# Mutations in a minibinder against a DUF3467 domain-containing protein

The target was a DUF3467 domain-containing protein from the Bacteroidota/Chlorobiota group.

Target sequence: MATFDPNTDGDSELNIELTPEKAEGTYANLVMIAHSPEEFILDFIRVVPGVQKARVKSRIIVTPQHAKRLLNALQDNISRYEEAHGAIAEPDGDDGGNNPPPMNFGGFRGKA

Starting minibinder: GRELVLSVLEVFRVARALREGDDSPEARRVIRRFFREVRRYYRSIGMDANNVVILEEILRRLEEEEQ

Predicted structure:
Amino acid sequence: MATFDPNTDGDSELNIELTPEKAEGTYANLVMIAHSPEEFILDFIRVVPGVQKARVKSRIIVTPQHAKRLLNALQDNISRYEEAHGAIAEPDGDDGGNNPPPMNFGGFRGKA
Amino acid sequence: GRELVLSVLEVFRVARALREGDDSPEARRVIRRFFREVRRYYRSIGMDANNVVILEEILRRLEEEEQ
Repeated sequence: MATFDPNTDGDSELNIELTPEKAEGTYANLVMIAHSPEEFILDFIRVVPGVQKARVKSRIIVTPQHAKRLLNALQDNISRYEEAHGAIAEPDGDDGGNNPPPMNFGGFRGKA
Repeated sequence: GRELVLSVLEVFRVARALREGDDSPEARRVIRRFFREVRRYYRSIGMDANNVVILEEILRRLEEEEQ
């Protein structure tokens, strides 16, 4: 670790601040996931009825290693949620839903 | 720079077709066109876009607002 955090030894502390405006968060109902050898991009989009166009509200860029850590952390959090509150209902056929089989579009299964 | 801009109508058509398992030629064309445009955008910035997560609630809310 050649760049030790100089803020861990002095009078400085890491402070994380969240303004009231940011504390409300950003609602998203569509996520695009893309990658290259160097990066993953998570594009969070809000689709609003009555508006003709949807734009990316928040773009998060992480390394592949951090994307993998994020996946694992999310899985752990979901597991704990389900232990405490019961299984999260999904619209796919596991709970008797009407989820169709993947469509045959040259290997396309809801992917871009 | 370039911006990703999506037609809300196209998103709705794709989401509905996927939920209903619509395998008609028309549904296939709509879905293929949508993802081709998405993939084209991401390739223009050096990325492969292989996944889209569409929340089931988006379709329900869009249908309710249209009533």

All structures and binding effects described here are computational estimates, and experiments would be needed to confirm them.

## Round 1: L18Y/M47F

In the starting design, which served as the reference, Leu18 in the binder's first helix had no steady target contact, while its loop residue Met47 packed against target Ala34, His35, Ser36, Glu39 and Ile41. L18Y/M47F was predicted to be harmless, and the reference stayed. Phe47 kept those partners, suggesting that the site accepts either hydrophobic side chain. Tyr18 reached target Pro100 and Met103, but binder Ile31 lost Met103.

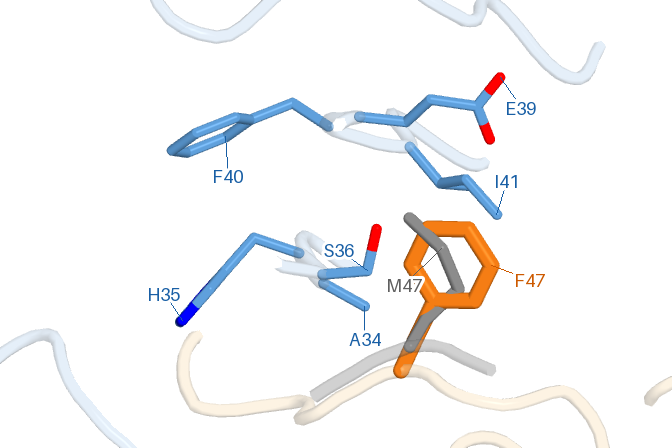
M47F beside target Ala34, His35, Ser36, Glu39 and Ile41, with the old side chain gray, the new one orange and target residues blue. Dashes in these pictures mark polar contacts in a single prediction; the description keeps to bonds found in a majority of the models.

## Round 2: I31V/M47F

M47F was next paired with I31V in the second helix, where Ile31 rested on target Met103 and Phe105. The variant scored level with the reference and was not retained. Phe47 again reproduced the methionine's contacts. The shorter Val31 only grazed Phe105, so this packing probably contributed little.

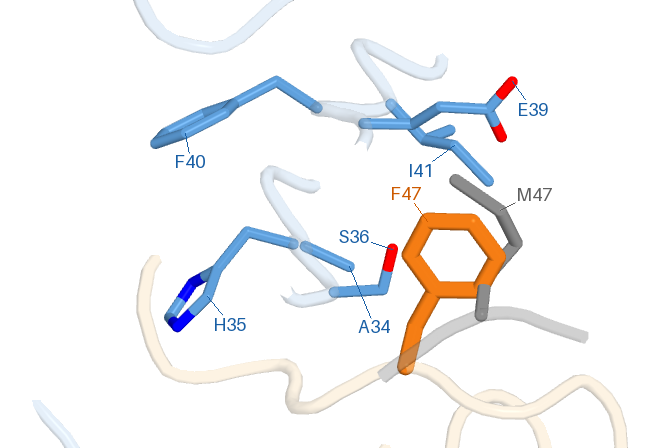
M47F with target Ala34, His35, Ser36, Glu39 and Ile41.

## Round 3: Y42F/M47E

Tyr42, in the second helix, lay against target Met32, Ala34 and Asp43 and hydrogen-bonded to the aspartate. Mutated together with Met47, which covered target Ala34 to Ser36, Glu39 and Ile41, it gave a variant that came out behind in the prediction. No reliable pose emerged. Phenylalanine lacks the bonding hydroxyl, and glutamate would bring negative charge near target Glu39; either could have been responsible.

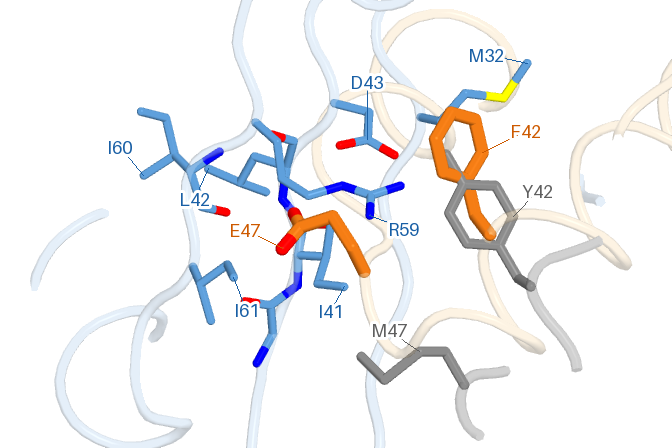
Y42F/M47E laid onto the reference pose, near target Met32, Ile41, Asp43 and Arg59.

## Round 4: E20Y/V53L

Glu20 in the first helix had no persistent target partner, and Val53 in the binder's strand formed a backbone hydrogen bond with target Val31. The prediction was essentially unchanged, as was the reference. Tyr20 stayed off the target, and Leu53 kept the bond, which requires no particular side chain. New contacts from binder Leu18 to target Met103 and binder Val52 to target Phe105 brought no evident benefit.

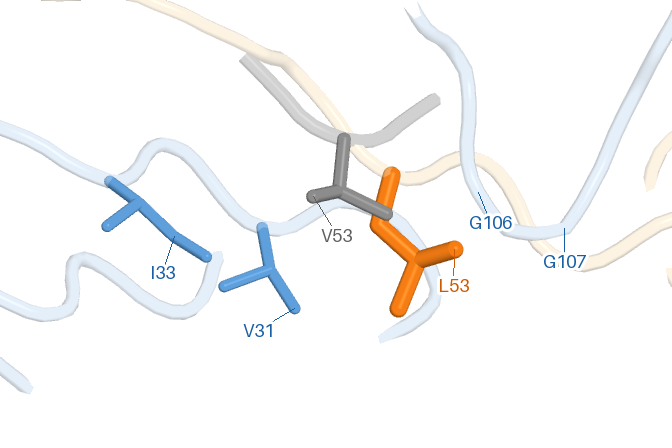
V53L beside target Val31, Ile33, Gly106 and Gly107.

## Round 5: L18Q/G46P

Leu18 lacked a steady contact, and Gly46, in the loop before the binder's strand, just brushed target Ser36. L18Q/G46P was predicted to be harmful. The complex could not be modelled with confidence. Proline may have denied the loop a conformation open to glycine, although an effect of the polar Gln18 could not be excluded.

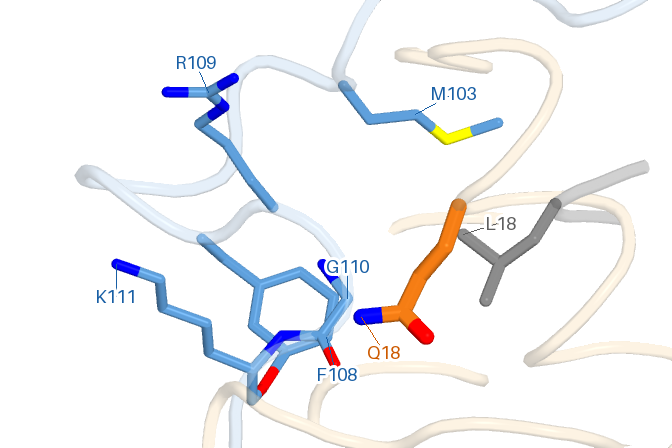
L18Q laid onto the reference pose, near target Met103, Phe108 and Arg109.

## Round 6: F35W/Y41F

Both mutations fell in the second helix, where Phe35 made no steady target contact and Tyr41 hydrogen-bonded to target Arg59. The pair scored below the reference, and its placement was uncertain. Removing the hydroxyl at position 41 was a plausible cause, as was the added bulk of tryptophan.

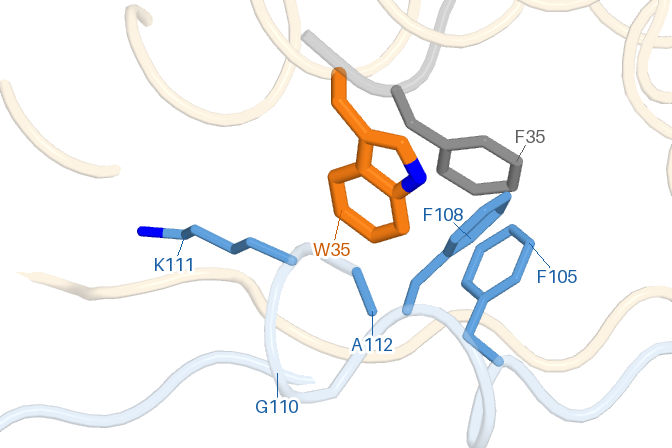
F35W near target Phe105, Phe108 and Gly110.

## Round 7: L4E/E56I

Leu4, in the binder's N-terminal loop, touched target Val56, while Glu56 in its third helix touched target Pro91. With L4E/E56I the design fell behind in the prediction, and no dependable pose was found. A carboxylate would be a poor partner for valine, but the two mutations were not tested separately.

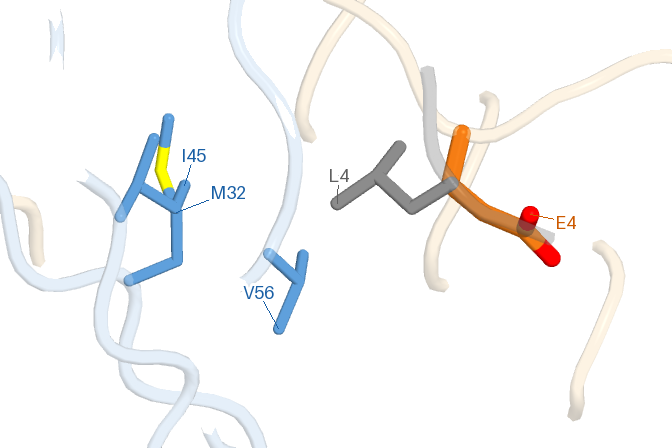
L4E near target Met32, Ile45 and Val56.

## Round 8: R19E

R19E reversed the charge of a first-helix residue with no steady target partner. It was predicted to be harmless and was not carried forward. Glu19 also stayed clear of the target. Binder Ile31 lost its packing on target Met103 and Phe105, again suggesting that these contacts were dispensable.

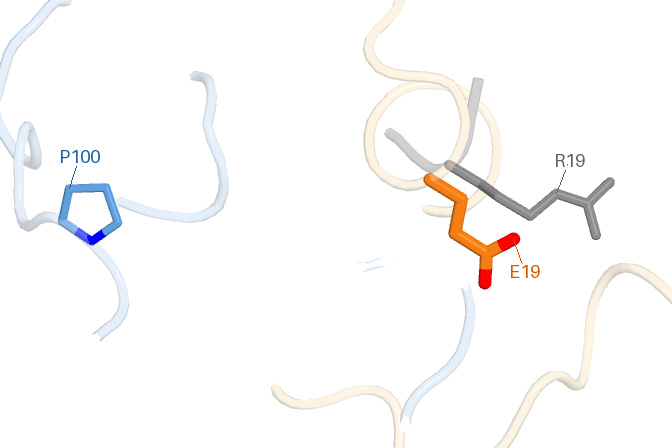
R19E with target Pro100.

## Round 9: F35L/N51E

Phe35 had no lasting target contact, whereas Asn51 in the strand shared a backbone hydrogen bond with target Ile33. F35L/N51E came out about even in the prediction, leaving the reference in place. Glu51 preserved the bond and also packed on Ile33, Leu35 stayed off the target, and binder Ile31 again lost target Met103 and Phe105. The intact strand pairing may explain the tolerance.

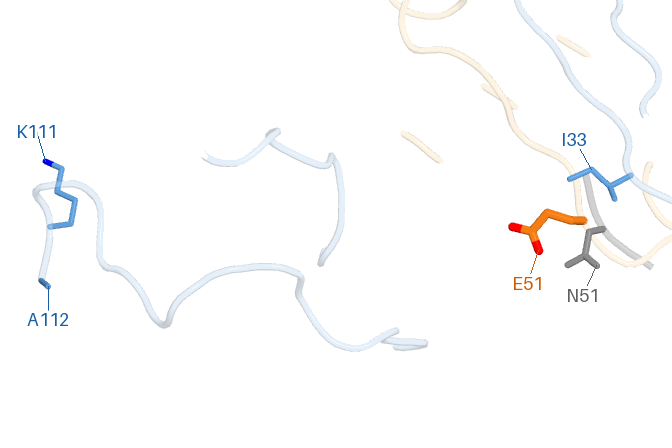
N51E with target Ile33, Lys111 and Ala112.

## Round 10: L6F/Y42F

Leu6, in the N-terminal loop, packed on target Met32 and formed a backbone hydrogen bond with target Ala54; Tyr42 contacted target Met32 and Ala34 and bonded to Asp43. Replacing both with phenylalanine was predicted to be harmful and left no trustworthy pose. The recurrence of Y42F in an unfavorable pair implicated the hydroxyl, although Phe6 might also have crowded the site.

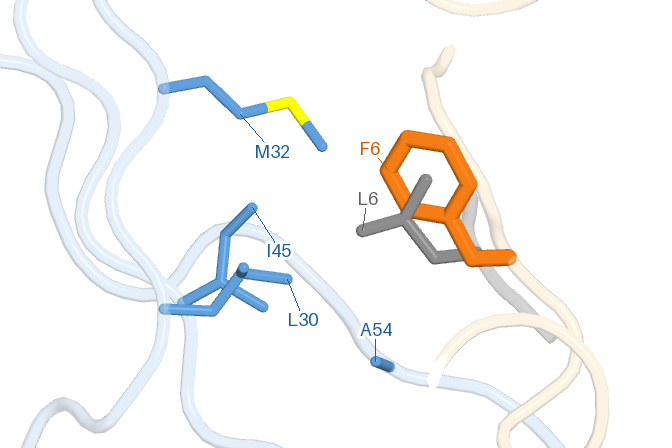
L6F among target Leu30, Met32, Ile45 and Ala54.

## Round 11: A49I/I54G

Ala49 in the strand only skimmed target Ile33 and Ala34, and Ile54, in the following loop, packed on target Leu30. A49I/I54G scored above the reference and replaced it.

Ile49 packed on target Met32 and Ala34, while Gly54 lightly touched Asn29 and Leu30. Binder Leu55 and Ile58 now reached target Leu30, which binder Val11 had left. Target Met32 gained binder Leu4 but lost Phe34, and binder Ile31 lost target Met103. The larger residue at 49 may have improved packing, or glycine may have let the third helix settle closer.

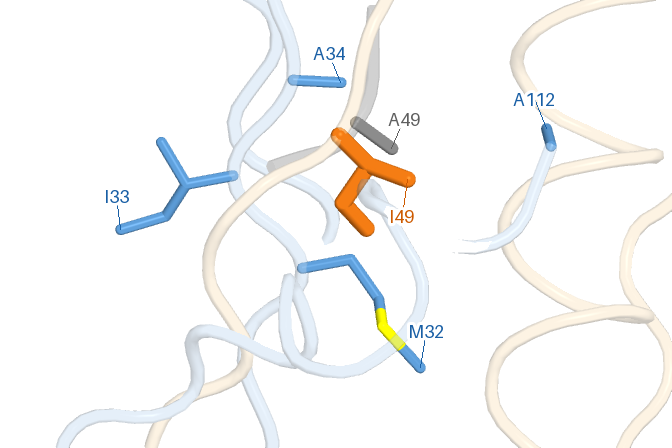
A49I beside target Met32, Ile33 and Ala34.

## Round 12: V38Y/I58W

Val38 in the second helix contacted target Met32, and Ile58 in the third lay against target Asn29, Leu30 and Val47. V38Y/I58W came out far behind the new reference in the prediction. No credible pose was obtained, probably because one or both aromatic rings were too large for sites already filled by aliphatic side chains.

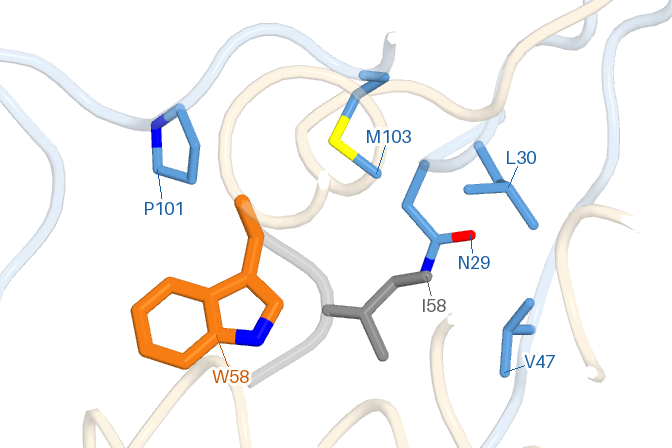
I58W laid onto the reference pose, with target Asn29, Leu30 and Val47.

## Round 13: V8Y/G54F

Val8 in the first helix packed against target Val47, Val51, Gln52 and Lys53 and formed a backbone hydrogen bond with Gln52. Gly54 made only slight contact with target Asn29 and Leu30. V8Y/G54F was predicted to be very harmful, and the binder could not be placed reliably. Tyrosine may have overfilled the valine's site, or phenylalanine may have undone the repacking around target Leu30.

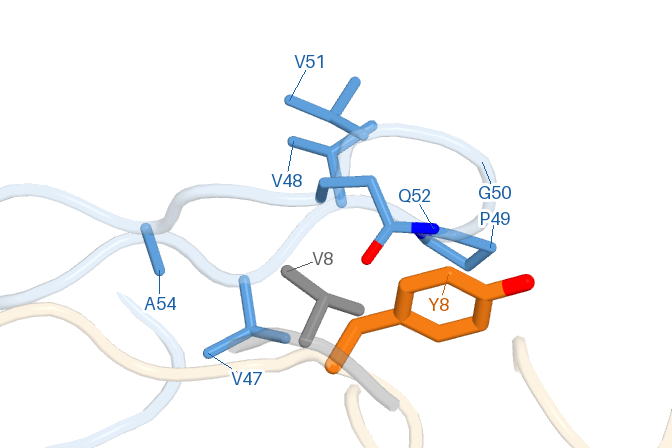
V8Y beside target Val47, Val51, Gln52 and Ala54.

## Round 14: I49Y

I49Y changed only the strand residue that packed on target Met32 and Ala34. It scored far above the reference and was carried forward.

Tyr49 instead lay against target His35 and formed a backbone hydrogen bond with it. Binder Asn50 picked up target Ala34, while binder Leu4 lost target Met32. Because this mutation stood alone, the gain could be assigned to it. The ring probably offered histidine a broader surface than alanine or isoleucine could, and may have steadied the strand pairing.

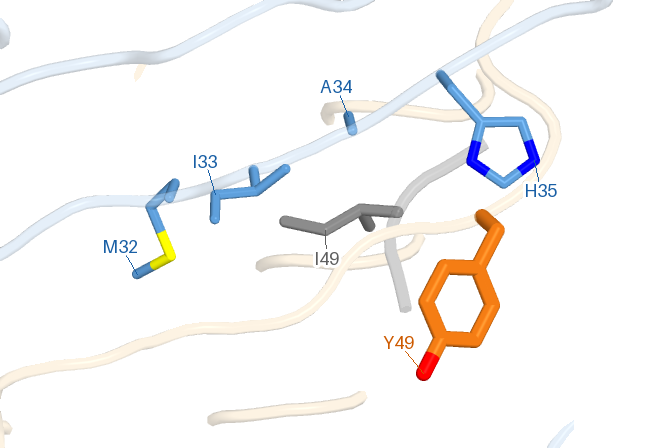
I49Y with target Met32, Ile33, Ala34 and His35.

## Round 15: L18Y/I58V

Leu18 still lacked a steady partner, and Ile58 still touched target Asn29, Leu30 and Val47. L18Y/I58V was predicted to be helpful and became the reference.

Tyr18 packed on target Phe108, and Val58 kept the isoleucine's contacts. Binder Phe34 regained target Met32, binder Glu57 reached target Asn29, and binder Arg61 traded packing and a hydrogen bond with target Tyr27 for packing on Pro49. The aromatic contact or a closer fit of the third helix could have helped. L18Y had brought no gain alongside M47F in round 1, so any benefit from it seemed to depend on context.

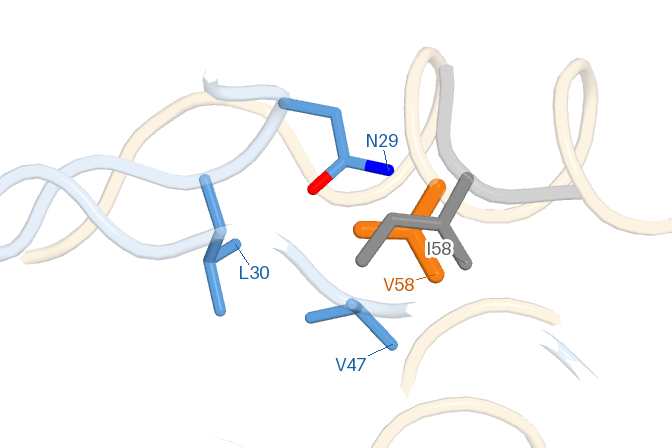
I58V against target Asn29, Leu30 and Val47.

## Round 16: Y42H/N51Q

Tyr42 retained its packing on target Met32, Ala34 and Asp43 and its bond to Asp43. Asn51, besides its backbone bond to target Ile33, now packed on target Gly106 and Gly107. Y42H/N51Q scored far below the reference.

His42 kept Met32 and Ala34 but lost Asp43, and Gln51 kept only the backbone bond. Binder Leu4 shifted from target Val56 to Met32, and binder Leu6 gained target Met32 and Ile45. Binder Phe34 and Val53 lost their packing on target Met32 and Val31, respectively. Histidine was probably too short to reach the aspartate, though the lost glycine contacts may also have mattered.

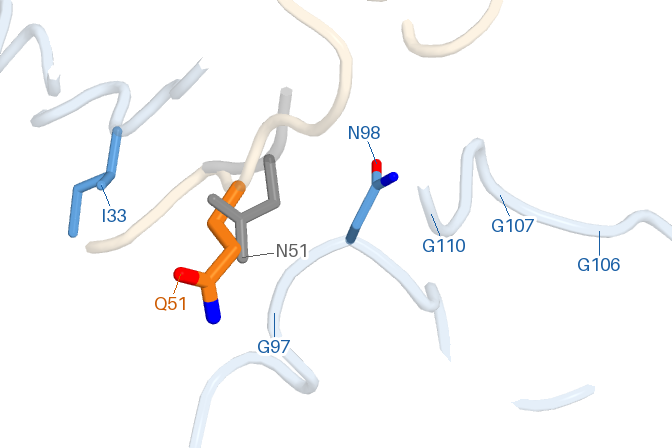
N51Q near target Ile33, Gly106 and Gly107.

## Round 17: L6I/N51V

Leu6 now contributed only its backbone bond to target Ala54, while Asn51 bonded to target Ile33 and touched Gly106 and Gly107. L6I/N51V came out behind in the prediction.

Both backbone bonds survived, but Val51 packed on Ile33 instead of the glycines. Binder Ile31, Phe34 and Val53 lost packing on target Phe105, Met32 and Val31, respectively. Asparagine may have suited the glycine contact, which was not yet evident when N51E was tolerated, but Ile6 could also have been responsible.

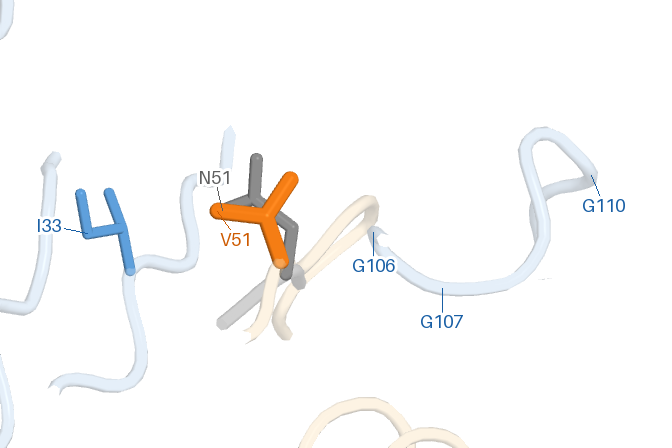
N51V with target Ile33, Gly106, Gly107 and Gly110.

## The resulting design and the target's preferences

The best design came from round 15 and differed from the start by L18Y/A49Y/I54G/I58V. It scored far above the starting design, with a confidently predicted interface.

Final sequence: GRELVLSVLEVFRVARAYREGDDSPEARRVIRRFFREVRRYYRSIGMDYNNVVGLEEVLRRLEEEEQ

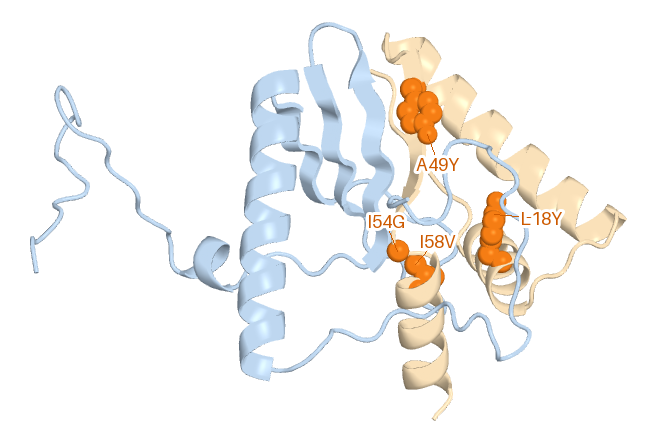
The final complex, with the target pale blue, the binder pale orange and the side chains that differ from the start as orange spheres.

The predictions favored a binder strand paired with target Val31, Ile33 and His35 through the backbones of binder residues 53, 51, 48 and 49. Tyrosine at 49, against target His35, was the only improvement traced to a single mutation. Asparagine appeared preferable at 51 once it touched target Gly106 and Gly107.

Around the strand, the models favored keeping binder Tyr42 for target Asp43 and, more tentatively, Tyr41 for target Arg59. Every replacement of Tyr42 accompanied a predicted loss, although none was tested alone. Compact aliphatic residues suited binder position 8 in the target's Val47 to Ala54 loop, position 38 on target Met32, and position 58 on target Leu30 and Val47. Methionine or phenylalanine served at 47, while Gly54 and Tyr18 each arrived in a favorable pair.

The predictions argued against large aromatics at binder positions 6, 8, 38, 54 and 58, acidic residues at the packing positions 4 and 47, and proline at 46. Each of these cautions rested on paired mutations and so applied more firmly to the combinations than to any one residue.